Reading a Minibinder Interface on a DUF1871 Family Protein, Edit by Edit

Target, a DUF1871 family protein from Sphingomonas (possibly one domain of it): MIPKLEAIKHLFLHEWDPIGVVEFPEAADEYDSYALRVFTALHSGATEQDIADYLTWLELDHMGLSVSSGRSEAIACKVIEIHASVPSA
Starting binder, a 69-residue minibinder: MTRKEKLKILVKEMRKAFLSAKEFKEFLEAIRDEDSSIADIIDLIIEIAEKEFASSEEKAWEKIEKILQ

Here is the predicted structure of the unmutated complex.
């Protein structure tokens, strides 16, 4: 669809995946709403740290998980790389 | 995929995400920035959202989906 949005969805499912749903095809859309919000926030000027903080908040508050050492920061870095990529033509 | 088919999928995703009116408009603006081929339809959807969501969310969605038929 929108290539950058689809790339963020893929990243969240295959590399972030804090609750481990990637093996269940019926749950493949589990993180799509978070990807939508991150995509939107980036176009509104969100920084890498803003994205990392949001992902950490989702893990702690929304999912009830322990903080993962460095995962939010690593995923945020990749999100920024996706956002900065040059769209074709 | 046609631009209307693309937009139908995006609208379905937006409804599932339960976006606030502000988030909905911001997401549409972000899509418009990323894909100019659908900007005209995105602008129509933004106008409907601004005019209708405060009074009737269901009527706003009906109008949006009608545009995408």
């Amino acid at each position: 669809m929108i290539p950058k949005l689809e790339a963020i969805k893929h990243l969240f499912l295959h590399e972030w995946d804090p609750i481990g749903v990637v093996e269940f095809p019926e749950a493949a859309d589990e993180y799509d709403s978070y990807a939508l919000r991150v995509f939107t926030a980036l176009h509104s000027g969100a920084t890498e740290q803003d994205i990392a903080d949001y992902l950490t908040w989702l893990e702690l508050d929304h999912m009830g998980l322990s903080v993962s050492s460095g995962r939010s920061e690593a995923i945020a870095c990749k999100v920024i790389e996706i956002h900065a990529s040059v769209p074709s033509a | 995929m046609t631009r209307k088919e693309k937009l139908k999928i995006l609208v379905k995703e937006m409804r599932k995400a339960f976006l606030s009116a502000k988030e909905f408009k911001e997401f549409l603006e972000a899509i418009r920035d990323e894909d100019s081929s659908i900007a005209d339809i995105i602008d129509l959807i933004i106008e409907i959202a601004e005019k209708e969501f405060a009074s009737s969310e269901e009527k706003a969605w009906e109008k949006i989906e009608k545009i995408l038929q």

Structures and outcomes alike are computed: each verdict rests on how the interface of a predicted structure scores, and nothing here was measured.

The site on the target combines a helix running from D29 to H43, the start of the chain (M1, I2, K4, L5, K9) and its very end (S88, A89). It offers greasy surface at I2, L5, L36 and F39, positive charge at K4, K9 and R37, and negative charge at D29 and D32. The starting binder meets it with its first two helices and the loop between them. On helix 1, binder L10 rests against target I2, and binder K16 forms a salt bridge (a pairing of opposite charges) with target D29. On helix 2, binder E23 pairs with target R37, binder F27 lies against target L5, L36 and F39, and binder E34 pairs with target K4. Each variant below is built on the baseline, the best design so far, and compared with it.

1. The edits are K6I, on binder helix 1, and L19F, in the loop between helices 1 and 2. Together they are predicted to be advantageous, and this variant becomes the baseline. Binder K6 had lain against target M1; I6 sits against I2 and A89 instead. Binder L19 had touched only R37, while F19 reaches L36, R37 and T40. The binding pose also shifts, costing the salt bridge between binder E13 and target K9. A likely reason for the gain is the extra greasy surface buried, though the two edits cannot be credited separately.

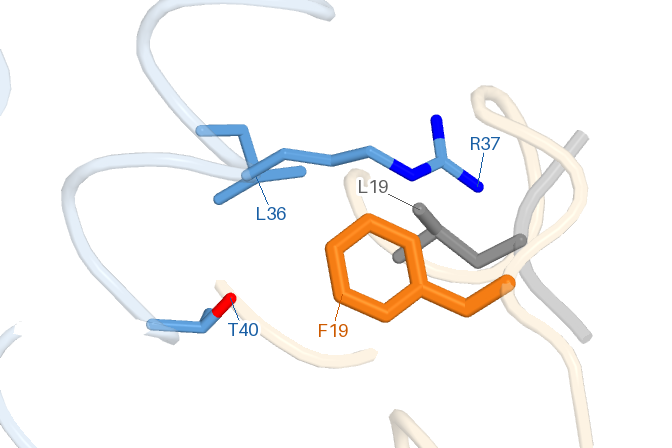
Close-up of L19F beside target L36, R37 and T40, with the old side chain gray, the new one orange and the target's residues blue. In every panel, a dashed line is a polar contact in that particular model; a bond that most other predictions lack is treated as absent in the text.

2. This variant joins E13L, on helix 1, to F19L, which restores the loop's original leucine. The modelled interface deteriorates greatly, so the baseline stands. Binder E13 had been resting against target L36, and F19 against L36, R37 and T40; now the prediction settles on no dependable arrangement. Leucine is smaller than phenylalanine and has no ring, which may weaken the loop's hold, but the loss of charge at position 13 could matter as much.

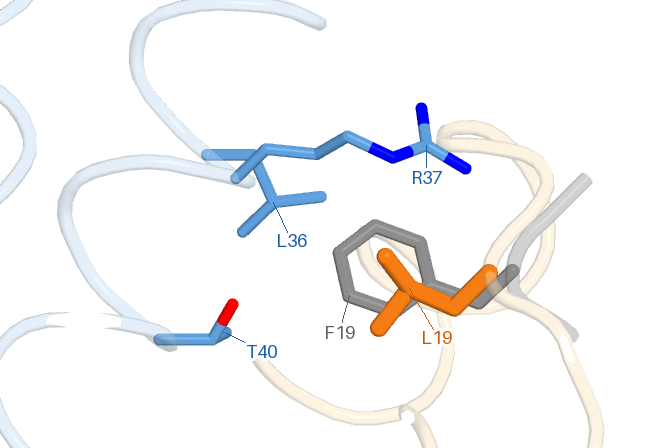
Close-up of F19L, laid onto the earlier design's pose, near target L36, R37 and T40.

3. F27I is a single edit in the middle of helix 2. It is predicted to be severely damaging and is not kept. In the baseline, binder F27 lies against target F39, T40 and H43; with isoleucine, no reliable pose emerges. Both side chains are greasy, so greasiness alone does not seem to be enough here. The inference is that the site favors a flat aromatic ring beside F39 and H43.

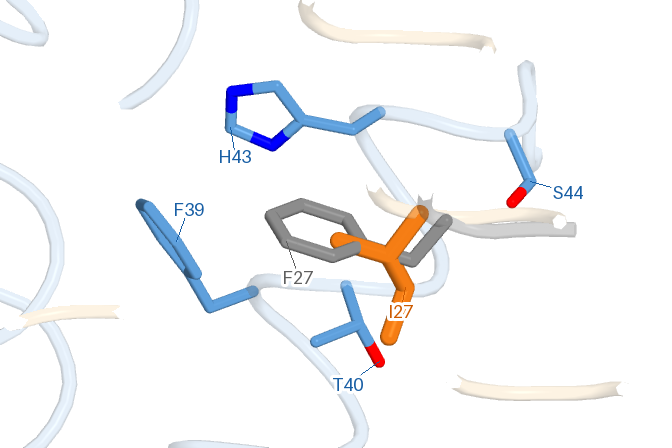
Close-up of F27I near target F39, T40, H43 and S44.

4. E13L returns, this time with E26Y on helix 2. Predicted affinity decreases sharply, and the baseline is unchanged. Binder E13 had touched target L36, and the backbone of binder E26 had made a hydrogen bond to target S44. Neither contact survives in a trustworthy pose. Leucine might be expected to suit L36, but it gives up a negative charge in a neighborhood that includes K9. Which edit does the harm remains open.

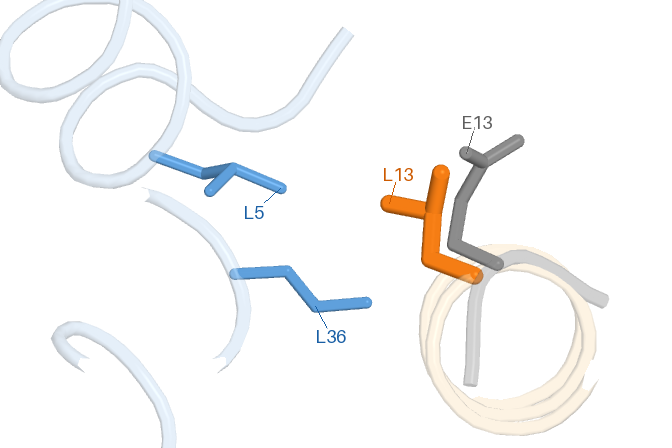
Close-up of E13L, laid onto the earlier design's pose, near target L5 and L36.

5. F19M tests the loop position alone. The modelled interface deteriorates badly, so F19 stays. Binder M19 still touches target L36 and T40 but loses R37, and the neighboring F18 loses its backbone hydrogen bond to R37. A regained salt bridge between binder E13 and target K9 does not make up for this. Methionine is greasy and long but has no ring, which suggests that aromaticity matters at this spot.

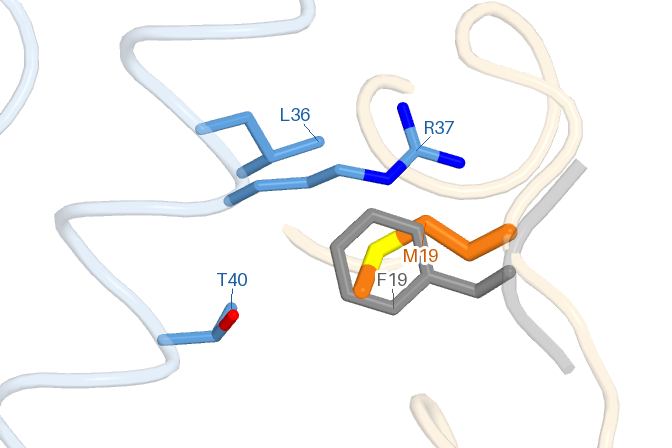
Close-up of F19M near target L36, R37 and T40.

6. Two neighbors on helix 2 change together: E26T and F27H. The pair is predicted to be heavily damaging and is dropped. The baseline's contacts here, binder F27 with target F39, T40 and H43 and the backbone of E26 with S44, have no dependable replacement. Histidine keeps a ring but is smaller and more polar than phenylalanine, a plausible handicap against a greasy surface. E26T may contribute too.

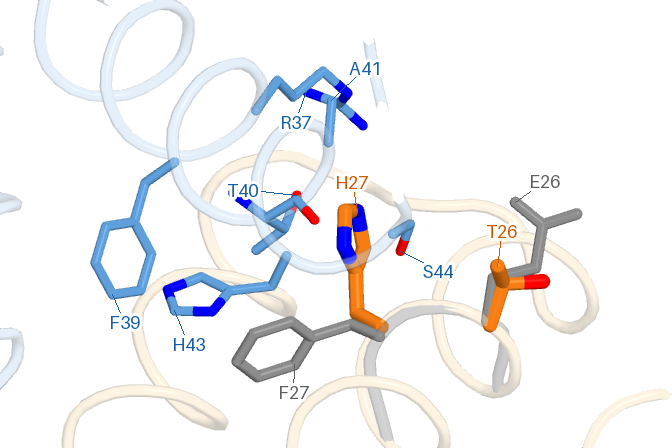
Close-up of F27H and E26T, laid onto the earlier design's pose, near target R37, F39, T40, A41, H43 and S44.

7. F27M puts a long, flexible, greasy side chain at the same position, by itself. Predicted affinity decreases, though less drastically than with F27I, and the baseline holds. The pose shifts: binder M27 touches target L36 and F39 but leaves T40 and H43, while binder I6 trades I2 and A89 for M1. Methionine can evidently still cover part of the greasy patch, but probably not as well as a rigid ring.

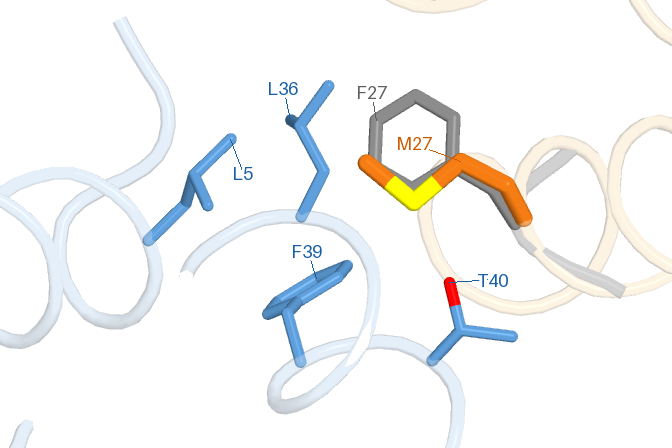
Close-up of F27M, with the old binder laid onto the new pose, near target L5, L36, F39 and T40.

8. Here L10I, on helix 1, is paired with E23D, at the start of helix 2. The modelled interface deteriorates greatly, and neither edit is carried forward. Binder L10 had rested against target I2 and F39, and E23 had formed a salt bridge with R37; no firm pose replaces them. Both swaps are conservative. Aspartate keeps the charge on a shorter side chain, so reach toward R37 may be the problem, but L10I could equally be responsible.

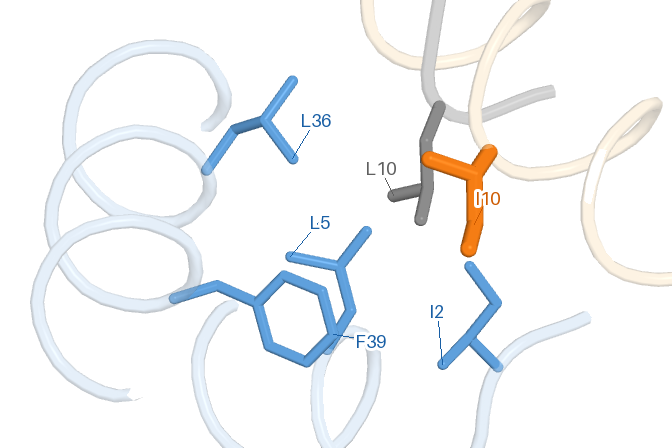
Close-up of L10I near target I2, L5, L36 and F39.

9. E23P changes only the residue that pairs with target R37. It is predicted to be severely damaging, and E23 remains. The salt bridge cannot form, and no reliable pose is found. Proline has no charge to offer R37 and also tends to disrupt helices, so the result fits a need for glutamate without proving that charge is the whole story.

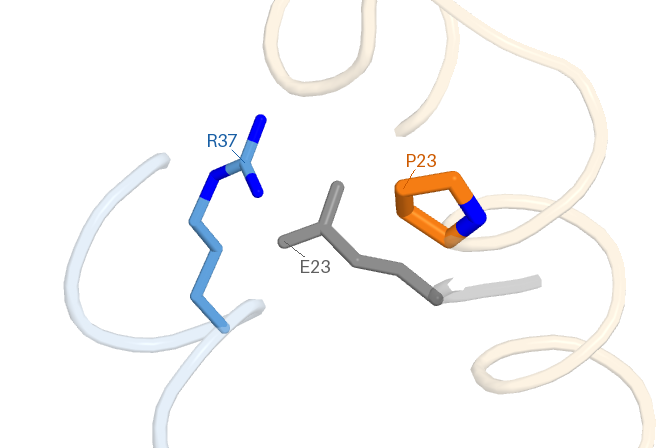
Close-up of E23P near target R37.

10. The edits are M1F, at the binder's first residue, and F19I, in the loop. Predicted affinity decreases sharply, leaving the baseline as it was. Binder M1 had only grazed the target's own M1, whereas F19 had touched L36, R37 and T40. With both changed, the pose is no longer dependable. Isoleucine lacks a ring, as leucine and methionine do, which makes F19I the likelier culprit, though not a proven one.

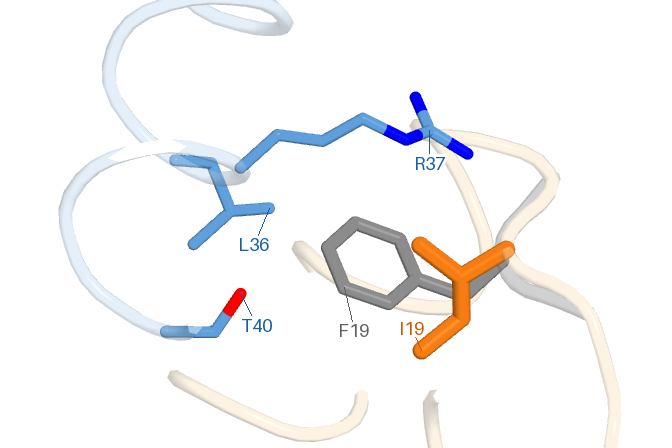
Close-up of F19I, laid onto the earlier design's pose, near target L36, R37 and T40.

11. I31V trims one carbon from a greasy side chain on helix 2. It is predicted to be advantageous, and V31 joins the baseline. Binder I31 had no lasting contact with the target; V31 rests against I2. The pose shifts as well: salt bridges appear from binder E13 to target K9 and from binder K16 to target D29, while I6 and L10 let go of I2. The smaller side chain may allow a closer fit that brings these charges together.

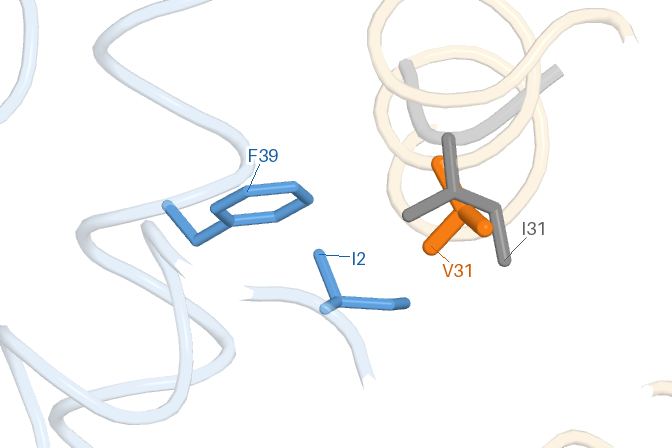
Close-up of I31V, with the old binder laid onto the new pose, near target I2 and F39.

12. This variant combines F18D, in the loop, with E26N, on helix 2. The modelled interface deteriorates greatly, so both are discarded. The edited residues themselves explain little, since each makes only slight contact before and after. The clearer loss is elsewhere: binder F27 no longer touches target L5 or L36. Placing a charge where a greasy ring had been may unsettle the loop, but the contacts do not show this directly.

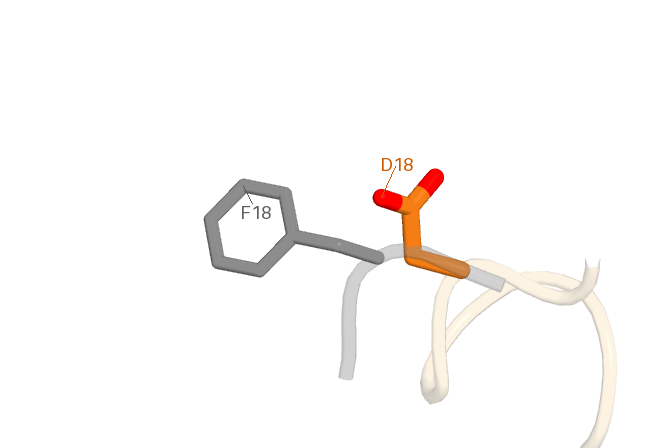
Close-up of F18D, with no target residue close enough to be drawn.

13. E23Y and F27A alter two helix 2 positions at once. The combination is predicted to be severely damaging, and the baseline is kept. Binder E23's salt bridge with target R37 goes, as does F27's coverage of L5, L36 and F39, and no firm pose remains. Tyrosine carries no full charge for R37, and alanine is too small to fill a phenylalanine's place. Either loss could be enough.

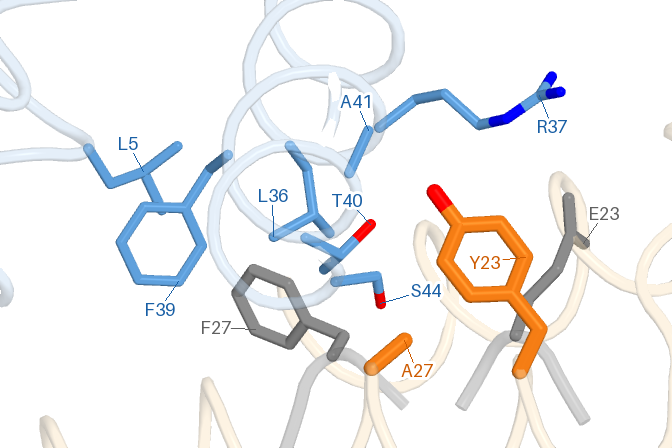
Close-up of F27A and E23Y near target L5, L36, R37, F39, T40, A41 and S44.

14. Three edits arrive together: E23S and A30Y on helix 2, and D35E in the loop after it. Predicted affinity decreases sharply, and none is retained. Binder E23 had paired with target R37, the small A30 had nestled against F39 and H43, and D35 had made slight contact with A89. Serine cannot replace the charge, and tyrosine may be too bulky where alanine sat, but the three effects cannot be separated.

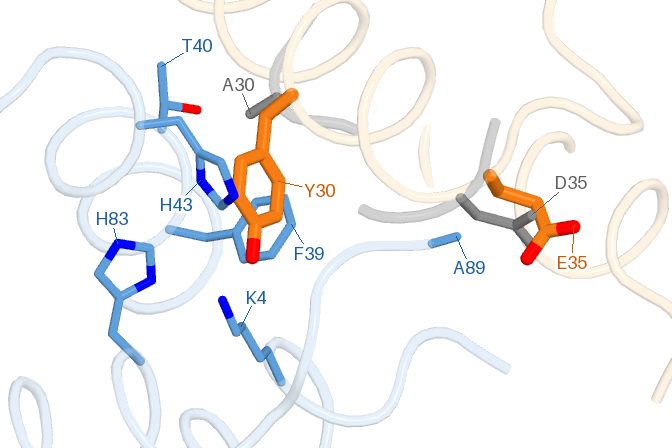
Close-up of A30Y and D35E, laid onto the earlier design's pose, near target K4, F39, T40, H43, H83 and A89.

15. K16R, on helix 1, comes with I38L, on helix 3. The modelled interface improves, and both edits enter the baseline. Binder R16 keeps the salt bridge with target D29 that K16 had made, and L38 gains a faint contact with I2. Arginine holds its positive charge as lysine does, so the pairing is preserved. The contacts alone do not explain the gain or show which edit supplies it.

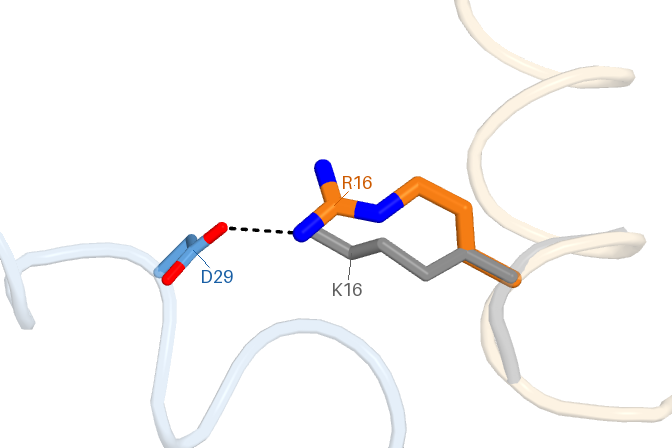
Close-up of K16R near target D29.

16. E29K, on helix 2, and L44Q, on helix 3, are the next pair. They are predicted to be tolerated, with no real change, so the baseline stays put. Neither position has a lasting contact with the target before or after. Even reversing a charge at position 29 makes little difference, presumably because it lies away from the interface.

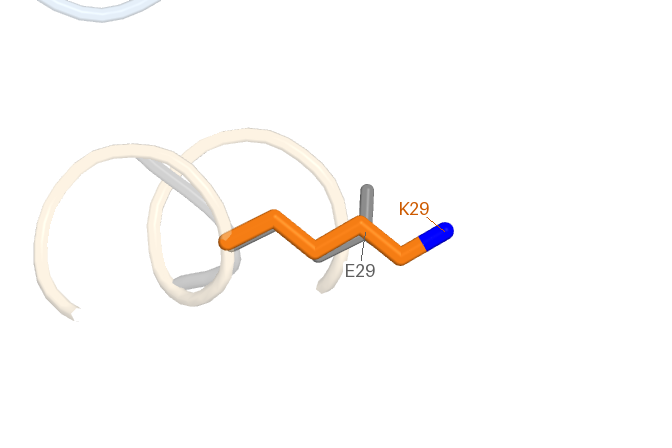
Close-up of E29K, with no target residue close enough to be drawn.

17. This variant carries F19Y in the first loop, D33T on helix 2 and D35N in the following loop. Predicted affinity increases, and it becomes the baseline. Binder Y19 now makes only slight contact with target R37, but its neighbors A17 and F18 both gain L36. Binder T33 sits more firmly against H43 than D33 did, and N35 keeps D35's contact with A89. Losing two negative charges may ease the fit around the chain end, although no single edit can claim the gain.

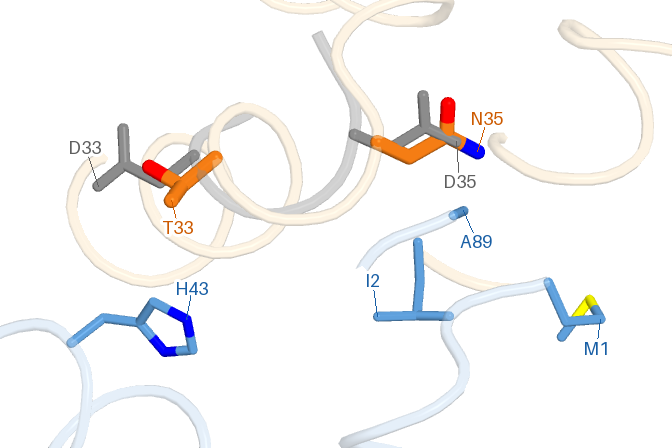
Close-up of D35N and D33T near target M1, I2, H43 and A89.

18. R16A removes the charged side chain at position 16 and nothing else. It is predicted to be severely damaging, and R16 is kept. The salt bridge with target D29 disappears, and no dependable pose is found. Alanine is small and uncharged, so the simplest inference is that this interface relies on a positive charge facing D29.

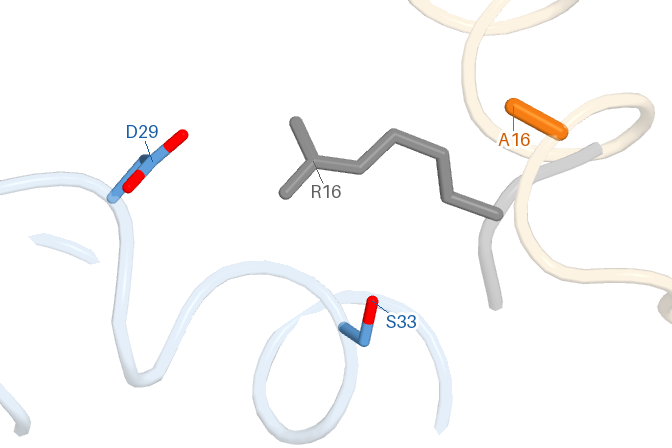
Close-up of R16A, laid onto the earlier design's pose, near target D29 and S33.

The best design overall is the variant from paragraph 17, with a modelled interface far better than the starting binder's: MTRKEILKILVKEMRRAFYSAKEFKEFLEAVRTENSSLADIIDLIIEIAEKEFASSEEKAWEKIEKILQ

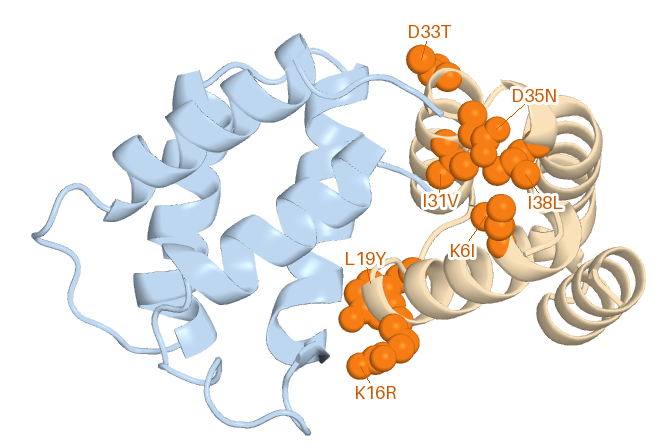
The whole final complex, with the target pale blue, the binder pale orange and the side chains that differ from the start shown as orange spheres.

What this target wants from a binder, as far as the predictions go, is a greasy center held in place by matched charges. Position 27 is the clearest case: they favor phenylalanine against L5, L36 and F39, with isoleucine and methionine both worse when tried alone. Position 19 favors an aromatic ring, phenylalanine or tyrosine; methionine alone fails there, and leucine and isoleucine fail in company. At position 31, valine is preferred to isoleucine.

Among the charges, position 16 needs a positive side chain for D29, and position 23 favors glutamate for R37, though its only solo test was proline. Keeping glutamate at 13, near K9, looks prudent, since both variants with leucine there did badly, each alongside another edit. Small alanine at 30 and uncharged threonine and asparagine at 33 and 35 also appear in the best design, but their separate contributions are untested.

The predictions advise against removing the charges that face D29 and R37, or replacing the ring at 27 with a merely greasy chain. Positions that face away from the target, such as 29 and 44, appear to offer freedom but little gain.